Scientist: The starting design is a nanobody against a ribosomal subunit interface protein from Bacteria candidate phyla.

Target: MEKNITLKEVTITPTRRERIEKKIDKLEKFFDNIISVNVLLEKDNTRYIAEIRTHLGHKTITAKKQAYNLSAAIDNVYKKIKREISEYKTRIRKK

Nanobody: QVQLQESGGGLVQAGGSLRLSCTYSGQRFRPNYVGWFRQAPGKERETVATIEVDFGTTQYADAVKGRFTISRDNAKDTVYLEMNSLKPEDTAVYYCASAGWLSPGRRFTNWGQGTQVTVSS

Co-folded model of the target and the binder:
């Protein structure tokens, strides 16, 4: 799994980045065949935007969430991307 | 997918200097680590220097410490290798490579095509 975090107008500590990295790494433990995960964290005035783009071979799944708190934006987007990958994997297994 | 393009190689006299550039144009997503690697004829590819793009943390091979400097300009999506006090043994093809965050057993997976550096006596 290829993976990265991009920061735009966001400053985080090395400790916080490590926690985010570990959270994203858990996607590999839940789902096989993830080719890449790209994370974008951005601040727009008072709001944080968190985006996760995943490549699953023939499918790309992207989730995006906003919040006034960076941790909330990350938690919300992580829950959304995990749910969407799970729903996709369930659909292709029923074929 | 990040594409890497090296430039700045060439022929230089021993004791001279060169600056290599590595430009990555992955649009929305940047690499987390960028490194310079080199391979001389008949030798294995070796790490020269690495930089963490967001924090600027660097590492150097012992053979180049004090002579080479890795740096980044995030506004230009570019990483540089400033090579000073060049020696004939620095002659090699120099590669830029990138990675996301590194875990145990993870390696640089995205490579440029390389640029020749030749240091004459």
């Amino acid at each position: 799994m290829e993976k990265n975090i991009t920061l735009k107008e966001v400053t985080i500590t090395p400790t916080r980045r490590e926690r985010i990295e570990k959270k994203i790494d858990k996607l590999e433990k839940f789902f096989d065949n993830i080719i890449s995960v790209n994370v974008l964290l951005e601040k727009d005035n008072t709001r944080y935007i968190a985006e996760i783009r995943t490549h699953l071979g023939h499918k790309t799944i992207t989730a995006k969430k906003q919040a006034y708190n960076l941790s909330a934006a990350i938690d919300n987007v992580y829950k959304k991307i995990k749910r969407e990958i799970s729903e996709y994997k369930t659909r292709i297994r029923k074929k | 997918q990040v594409q890497l393009q090296e430039s700045g190689g060439g022929l230089v006299q021993a004791g001279g200097s060169l600056r290599l550039s590595c430009t990555y144009s992955g649009q929305r997503f940047r690499p987390n680590y960028v490194g310079w690697f080199r391979q001389a004829p008949g030798k294995e590819r070796e790490t020269v220097a690495t930089i963490e793009v967001d924090f600027g943390t660097t590492q150097y091979a012992d053979a180049v410490k004090g002579r080479f400097t890795i740096s980044r300009d995030n506004a230009k999506d570019t990483v540089y290798l400033e090579m000073n006090s060049l020696k004939p043994e620095d002659t090699a093809v120099y590669y830029c490579a990138s990675a996301g965050w590194l875990s145990p057993g993870r390696r640089f997976t995205n490579w440029g095509q390389g640029t020749q550096v030749t240091v004459s006596s």

How does it sit?

Colleague: All structures and outcomes here are computed predictions, not measurements. Numbering runs sequentially along each chain, without an antibody scheme. CDR1 lies against the target's strands, with binder Arg28 forming a salt bridge to target Glu51. CDR2 surrounds target Arg17, and in CDR3, Trp101 rests between the target's first strand and a helix.

Scientist: The first round tries D54S/G105R on the binder. What happens?

Colleague: The modelled interaction gets weaker. Asp54 lies against target Leu7 and pairs with Arg17, while Gly105 has no lasting contact. The variant has no reliable pose. Serine gives up the negative charge, which may matter, but either swap could be responsible.

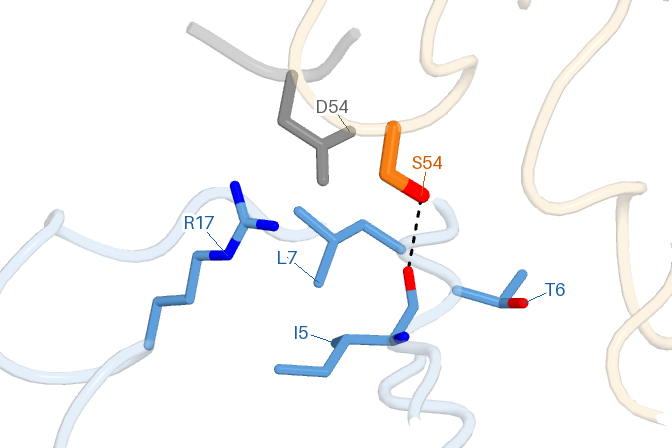
D54S near target Leu7 and Arg17, with the old side chain gray, the new one orange and target residues blue. Dashes in these pictures mark polar contacts in a single prediction; the text follows the consensus of the predictions, so the two can differ.

Scientist: What about R106K?

Colleague: It weakens the modelled interaction. Arg106 has no consistent contact with the target, and lysine keeps its charge, yet the variant cannot be placed with confidence. The contacts don't explain this.

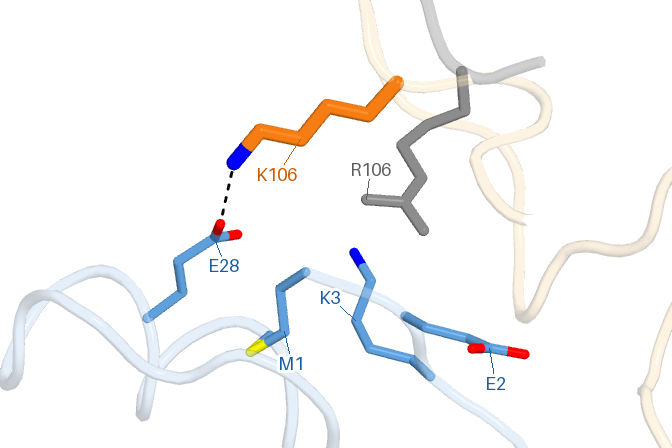
R106K with target Met1, Glu2, Lys3 and Glu28.

Scientist: And F29Y/F55I?

Colleague: Predicted binding drops. Phe29 rests on target Asn38, Val39 and Arg53, and Phe55 covers Thr13, Pro14 and Arg17. With a hydroxyl added to one ring and the other ring removed, the pose becomes uncertain. Either change might spoil the fit.

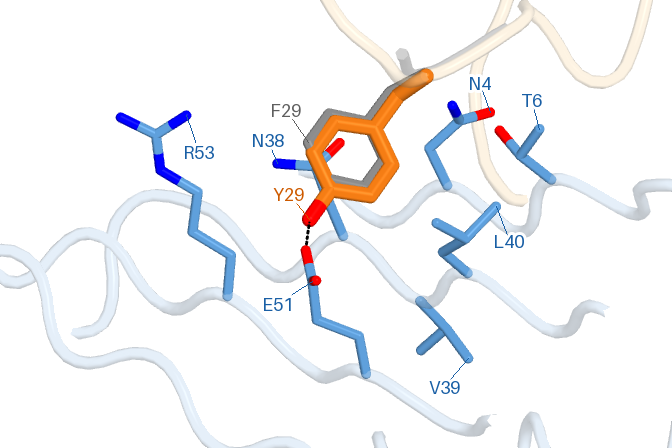
F29Y with target residues including Asn38, Val39 and Arg53.

Scientist: How does W101L/S103D do?

Colleague: The modelled interaction is weaker, with no dependable pose. Trp101 spans target Lys3, Asn4, Ile5, Glu21, Ile24 and Asp25, hydrogen bonding to Asp25, while Ser103 bonds to target Lys3. Leucine offers less surface and no side-chain donor, and aspartate brings negative charge near an acidic helix. Both are plausible costs.

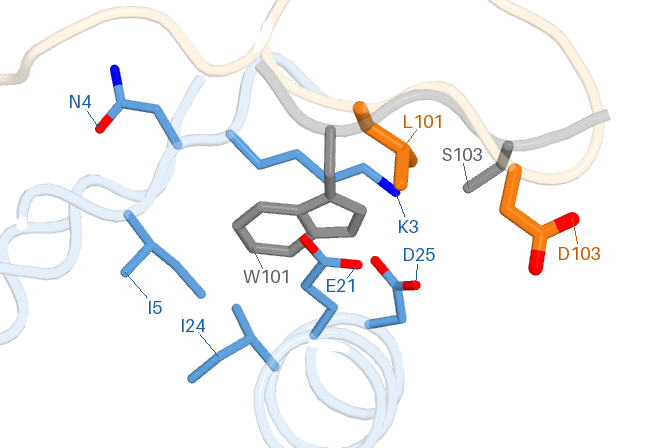
W101L/S103D laid onto the earlier pose, with target residues including Lys3, Ile24 and Asp25.

Scientist: What does F29D do?

Colleague: It lowers predicted binding and leaves the placement unresolved. Aspartate might seem a partner for target Arg53, but the ring's broad contact with that residue, Asn38 and Val39 is probably worth more.

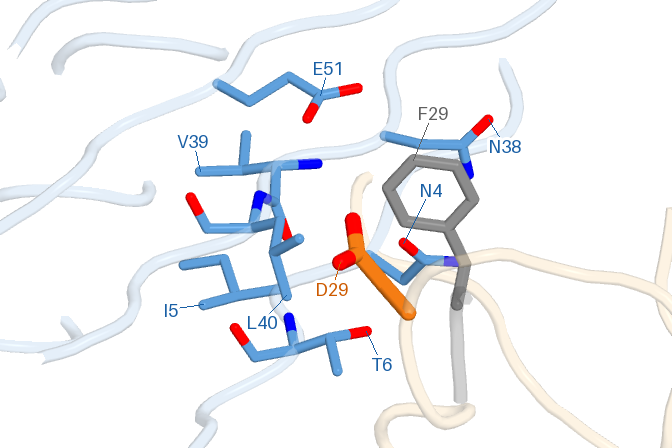
F29D laid onto the earlier pose, with target residues including Asn38, Val39 and Glu51.

Scientist: Next is G100H/W101Y.

Colleague: The modelled interaction weakens, and no clear pose emerges. Gly100 only grazes target Lys3 and Asn4, so histidine could crowd that strand. Tyrosine stays aromatic but may not reproduce tryptophan's fit and bond to target Asp25.

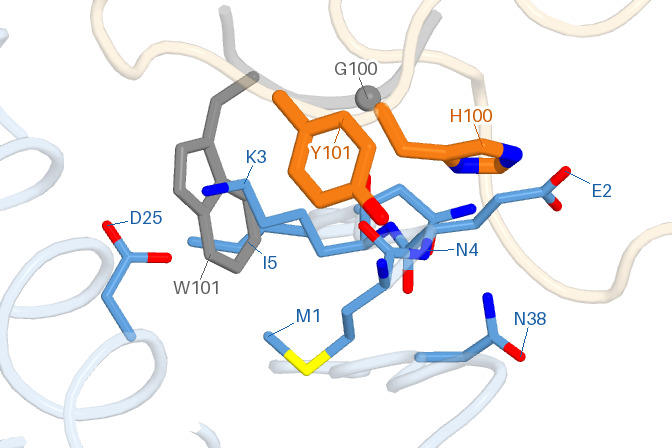
G100H/W101Y laid onto the earlier pose, with target residues including Lys3, Asn4 and Asp25.

Scientist: And F29L?

Colleague: Weaker in the model, again without a settled pose. Leucine is still hydrophobic, which suggests that the surface around target Asn38 and Arg53 suits phenylalanine's size and flat shape in particular.

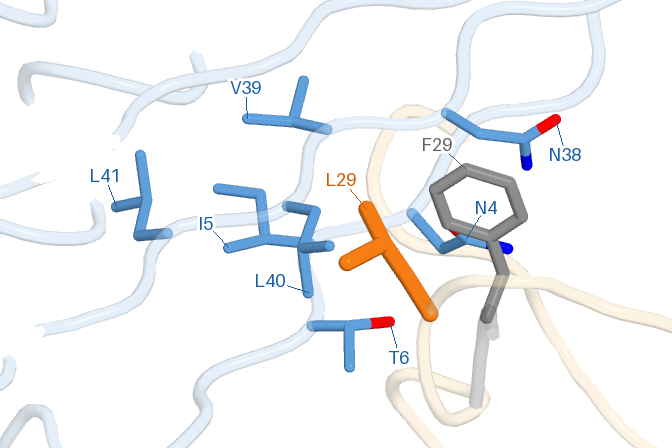
F29L laid onto the earlier pose, with target residues including Asn38, Val39 and Leu40.

Scientist: What about F55L?

Colleague: Predicted binding falls, and the pose is doubtful. Aromatic rings fit well against proline and arginine, so leucine probably covers target Pro14 and Arg17 less effectively.

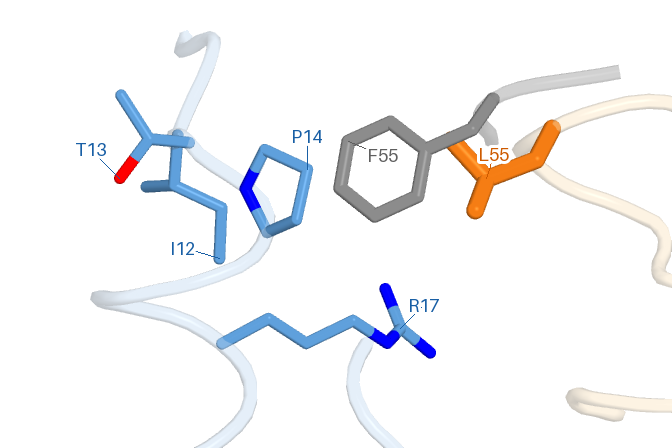
F55L with target Ile12, Thr13, Pro14 and Arg17.

Scientist: How does R30N/W101F fare?

Colleague: The modelled interaction gets weaker, with no trustworthy placement. Arg30 lies along target Thr6, bonding to it through its own backbone, and also bonds to the backbone of target Leu7. Asparagine is much shorter, and phenylalanine lacks tryptophan's donor for target Asp25. Their effects can't be separated.

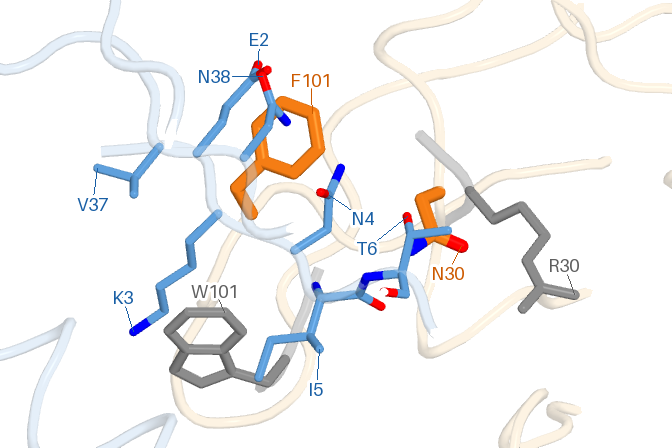
R30N/W101F laid onto the earlier pose, with target residues including Asn4, Ile5 and Thr6.

Scientist: And R30K/P104R?

Colleague: The modelled interaction gets stronger, and this becomes the baseline. Lys30 keeps the backbone bond and packing with target Thr6 but drops the bond to Leu7. Position 104 makes no persistent contact before or after, while binder Thr109 gains a hydrogen bond to target Glu2. The loops may settle differently, though neither swap can take the credit alone.

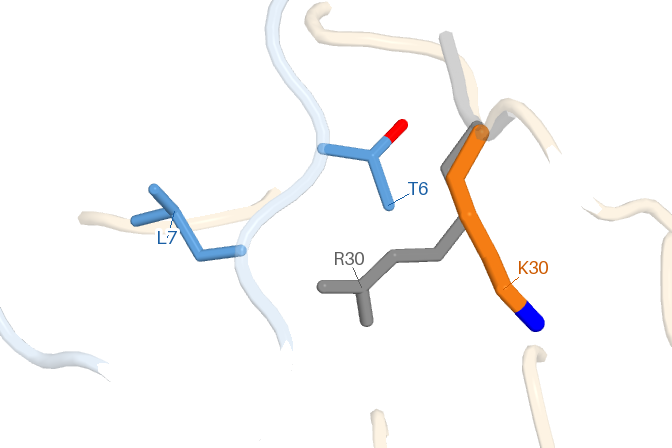
R30K beside target Thr6 and Leu7.

Scientist: What does F29G/S103T do to that baseline?

Colleague: It makes the modelled interaction far weaker and the pose uncertain. Glycine removes a ring that now touches target Asn38, Val39, Leu40 and Arg53, a likely cost given the earlier swaps there. Threonine's extra methyl could also disturb the bond Ser103 now makes to target Asp25.

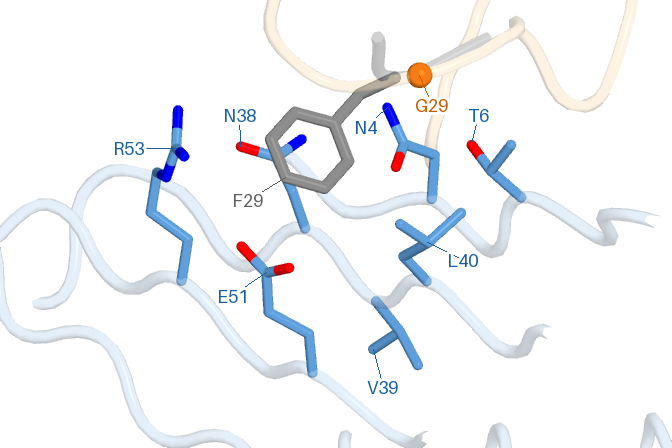
F29G laid onto the earlier pose, with target residues including Asn38, Leu40 and Arg53.

Scientist: Next, L102R.

Colleague: Predicted binding strengthens, so the swap joins the baseline. Leu102 only brushes target Met1 and Lys3, whereas Arg102 lies against Glu2. Binder Lys30 also gains a backbone bond to target Asn4. A long, positive side chain plausibly suits the target's acidic Glu2.

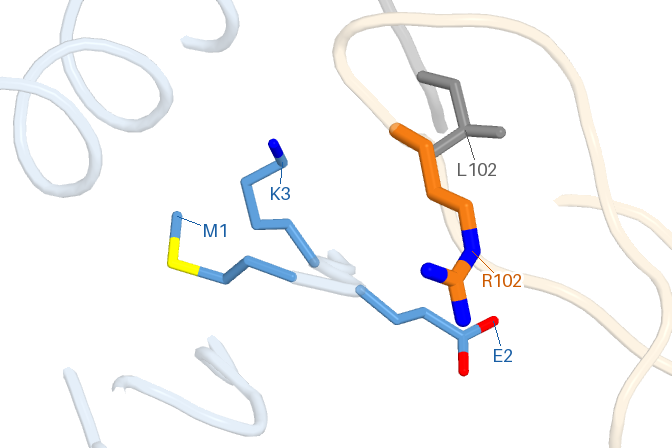
L102R beside target Met1, Glu2 and Lys3.

Scientist: What about K30R/F55L?

Colleague: The modelled interaction is much weaker, with no reliable pose. Lys30 has backbone bonds to target Asn4 and Thr6, which arginine could in principle keep. Losing the ring over target Pro14 and Arg17 already hurt by itself, though the reversion may contribute.

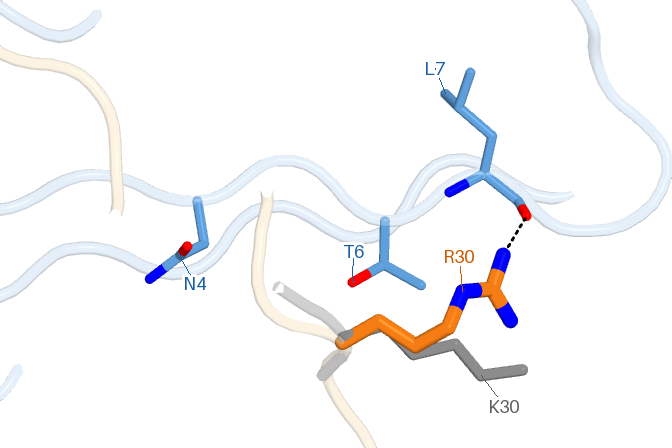
K30R beside target Asn4, Thr6 and Leu7.

Scientist: And K30F/G100Q?

Colleague: Predicted binding drops sharply, and the placement is unresolved. Lys30 and Gly100 both bond to the target's first strand through their backbones, Gly100 now to Glu2. A rigid ring at one position or added bulk at the other might disrupt that close approach.

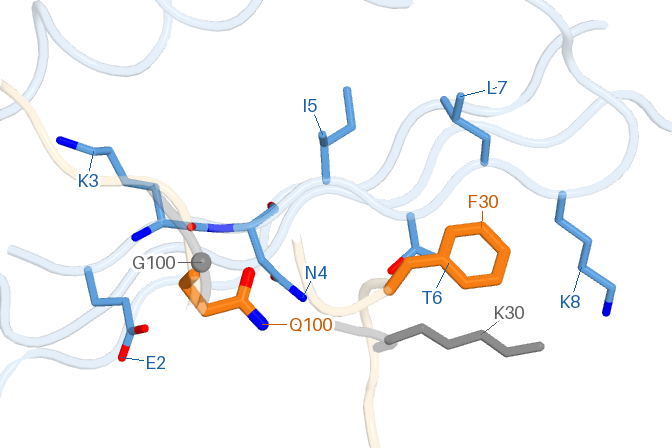
K30F/G100Q laid onto the earlier pose, with target residues including Glu2, Asn4 and Thr6.

Scientist: How about K30R/A99D?

Colleague: Far weaker in the model, with no convincing pose. Ala99 just grazes target Glu2, so aspartate may bring like charges together. Restoring Arg30 beside target Thr6 could also play a part.

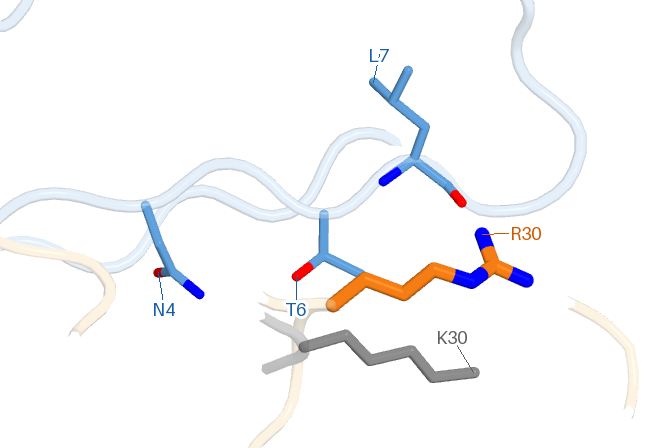
K30R laid onto the earlier pose, beside target Asn4, Thr6 and Leu7.

Scientist: What does D54L do?

Colleague: It greatly weakens the modelled interaction, leaving the pose undetermined. Leucine cannot make Asp54's salt bridge to target Arg17, and with this set of neighbours nothing appears to compensate.

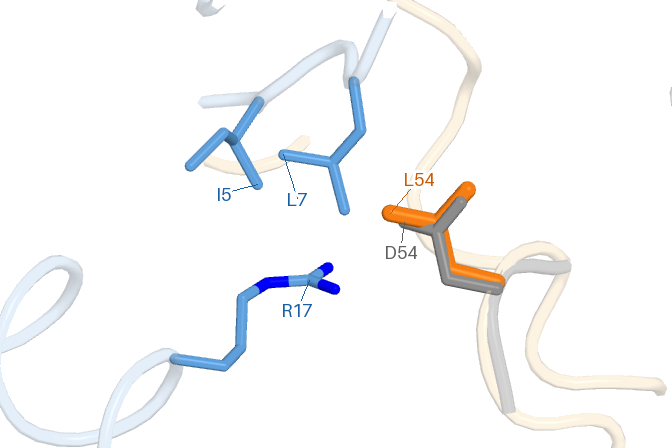
D54L laid onto the earlier pose, near target Ile5, Leu7 and Arg17.

Scientist: And E52D/D54L?

Colleague: The modelled interaction gets far stronger, making this the baseline. Asp52 keeps Glu52's salt bridge to target Arg17, while Leu54 trades its predecessor's bridge for packing against Ile5, Leu7 and Arg17. Binder Tyr33 gains a hydrogen bond to Arg17, and binder Asn32 adds a backbone bond to target Asn4 and contact with Ile5. The Lys30 bond to Asn4, the Gly100 bond to Glu2 and the Phe55 contact with Thr13 are lost.

Since D54L alone hurts, its value depends on position 52. Perhaps the shorter acid holds target Arg17 where leucine can fit beside it. E52D is never tried alone.

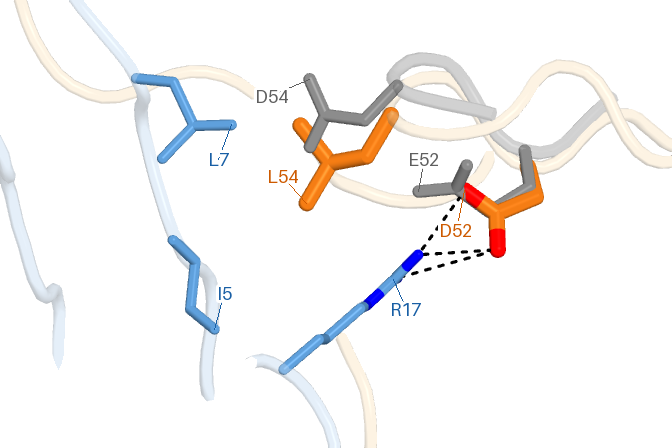
E52D/D54L with target Ile5, Leu7 and Arg17.

Scientist: Which design is best overall?

Colleague: That one, carrying R30K/E52D/D54L/L102R/P104R. Its modelled interaction is far stronger than the starting design's, and its interface is predicted with confidence.

Final nanobody: QVQLQESGGGLVQAGGSLRLSCTYSGQRFKPNYVGWFRQAPGKERETVATIDVLFGTTQYADAVKGRFTISRDNAKDTVYLEMNSLKPEDTAVYYCASAGWRSRGRRFTNWGQGTQVTVSS

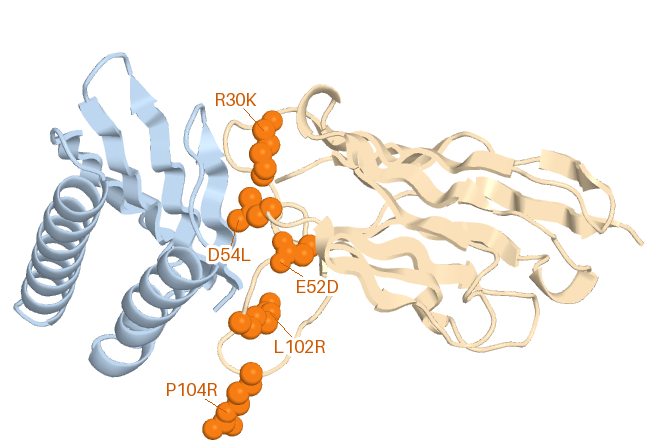
The final complex, with the target pale blue, the binder pale orange and side chains that differ from the start as orange spheres.

Scientist: So what does this target want from a binder?

Colleague: The predictions favor phenylalanine at binder position 29, over target Asn38 and Arg53, and at 55, over Pro14 and Arg17. They favor keeping Trp101 between strand and helix, bonded to target Asp25, although it is only replaced in paired swaps. Binder Lys30 and Asn32 hold the first strand through hydrogen bonds, and a positive side chain at 102 suits target Glu2, with a salt bridge in the final model. Around target Arg17, the favored arrangement is a short acid at 52 together with hydrophobic leucine at 54.

They argue against replacing those aromatic rings, or removing the charge at 54 while 52 remains glutamate. More tentatively, since the evidence comes from pairs, avoid bulk at 100 and acids at 99 or 103.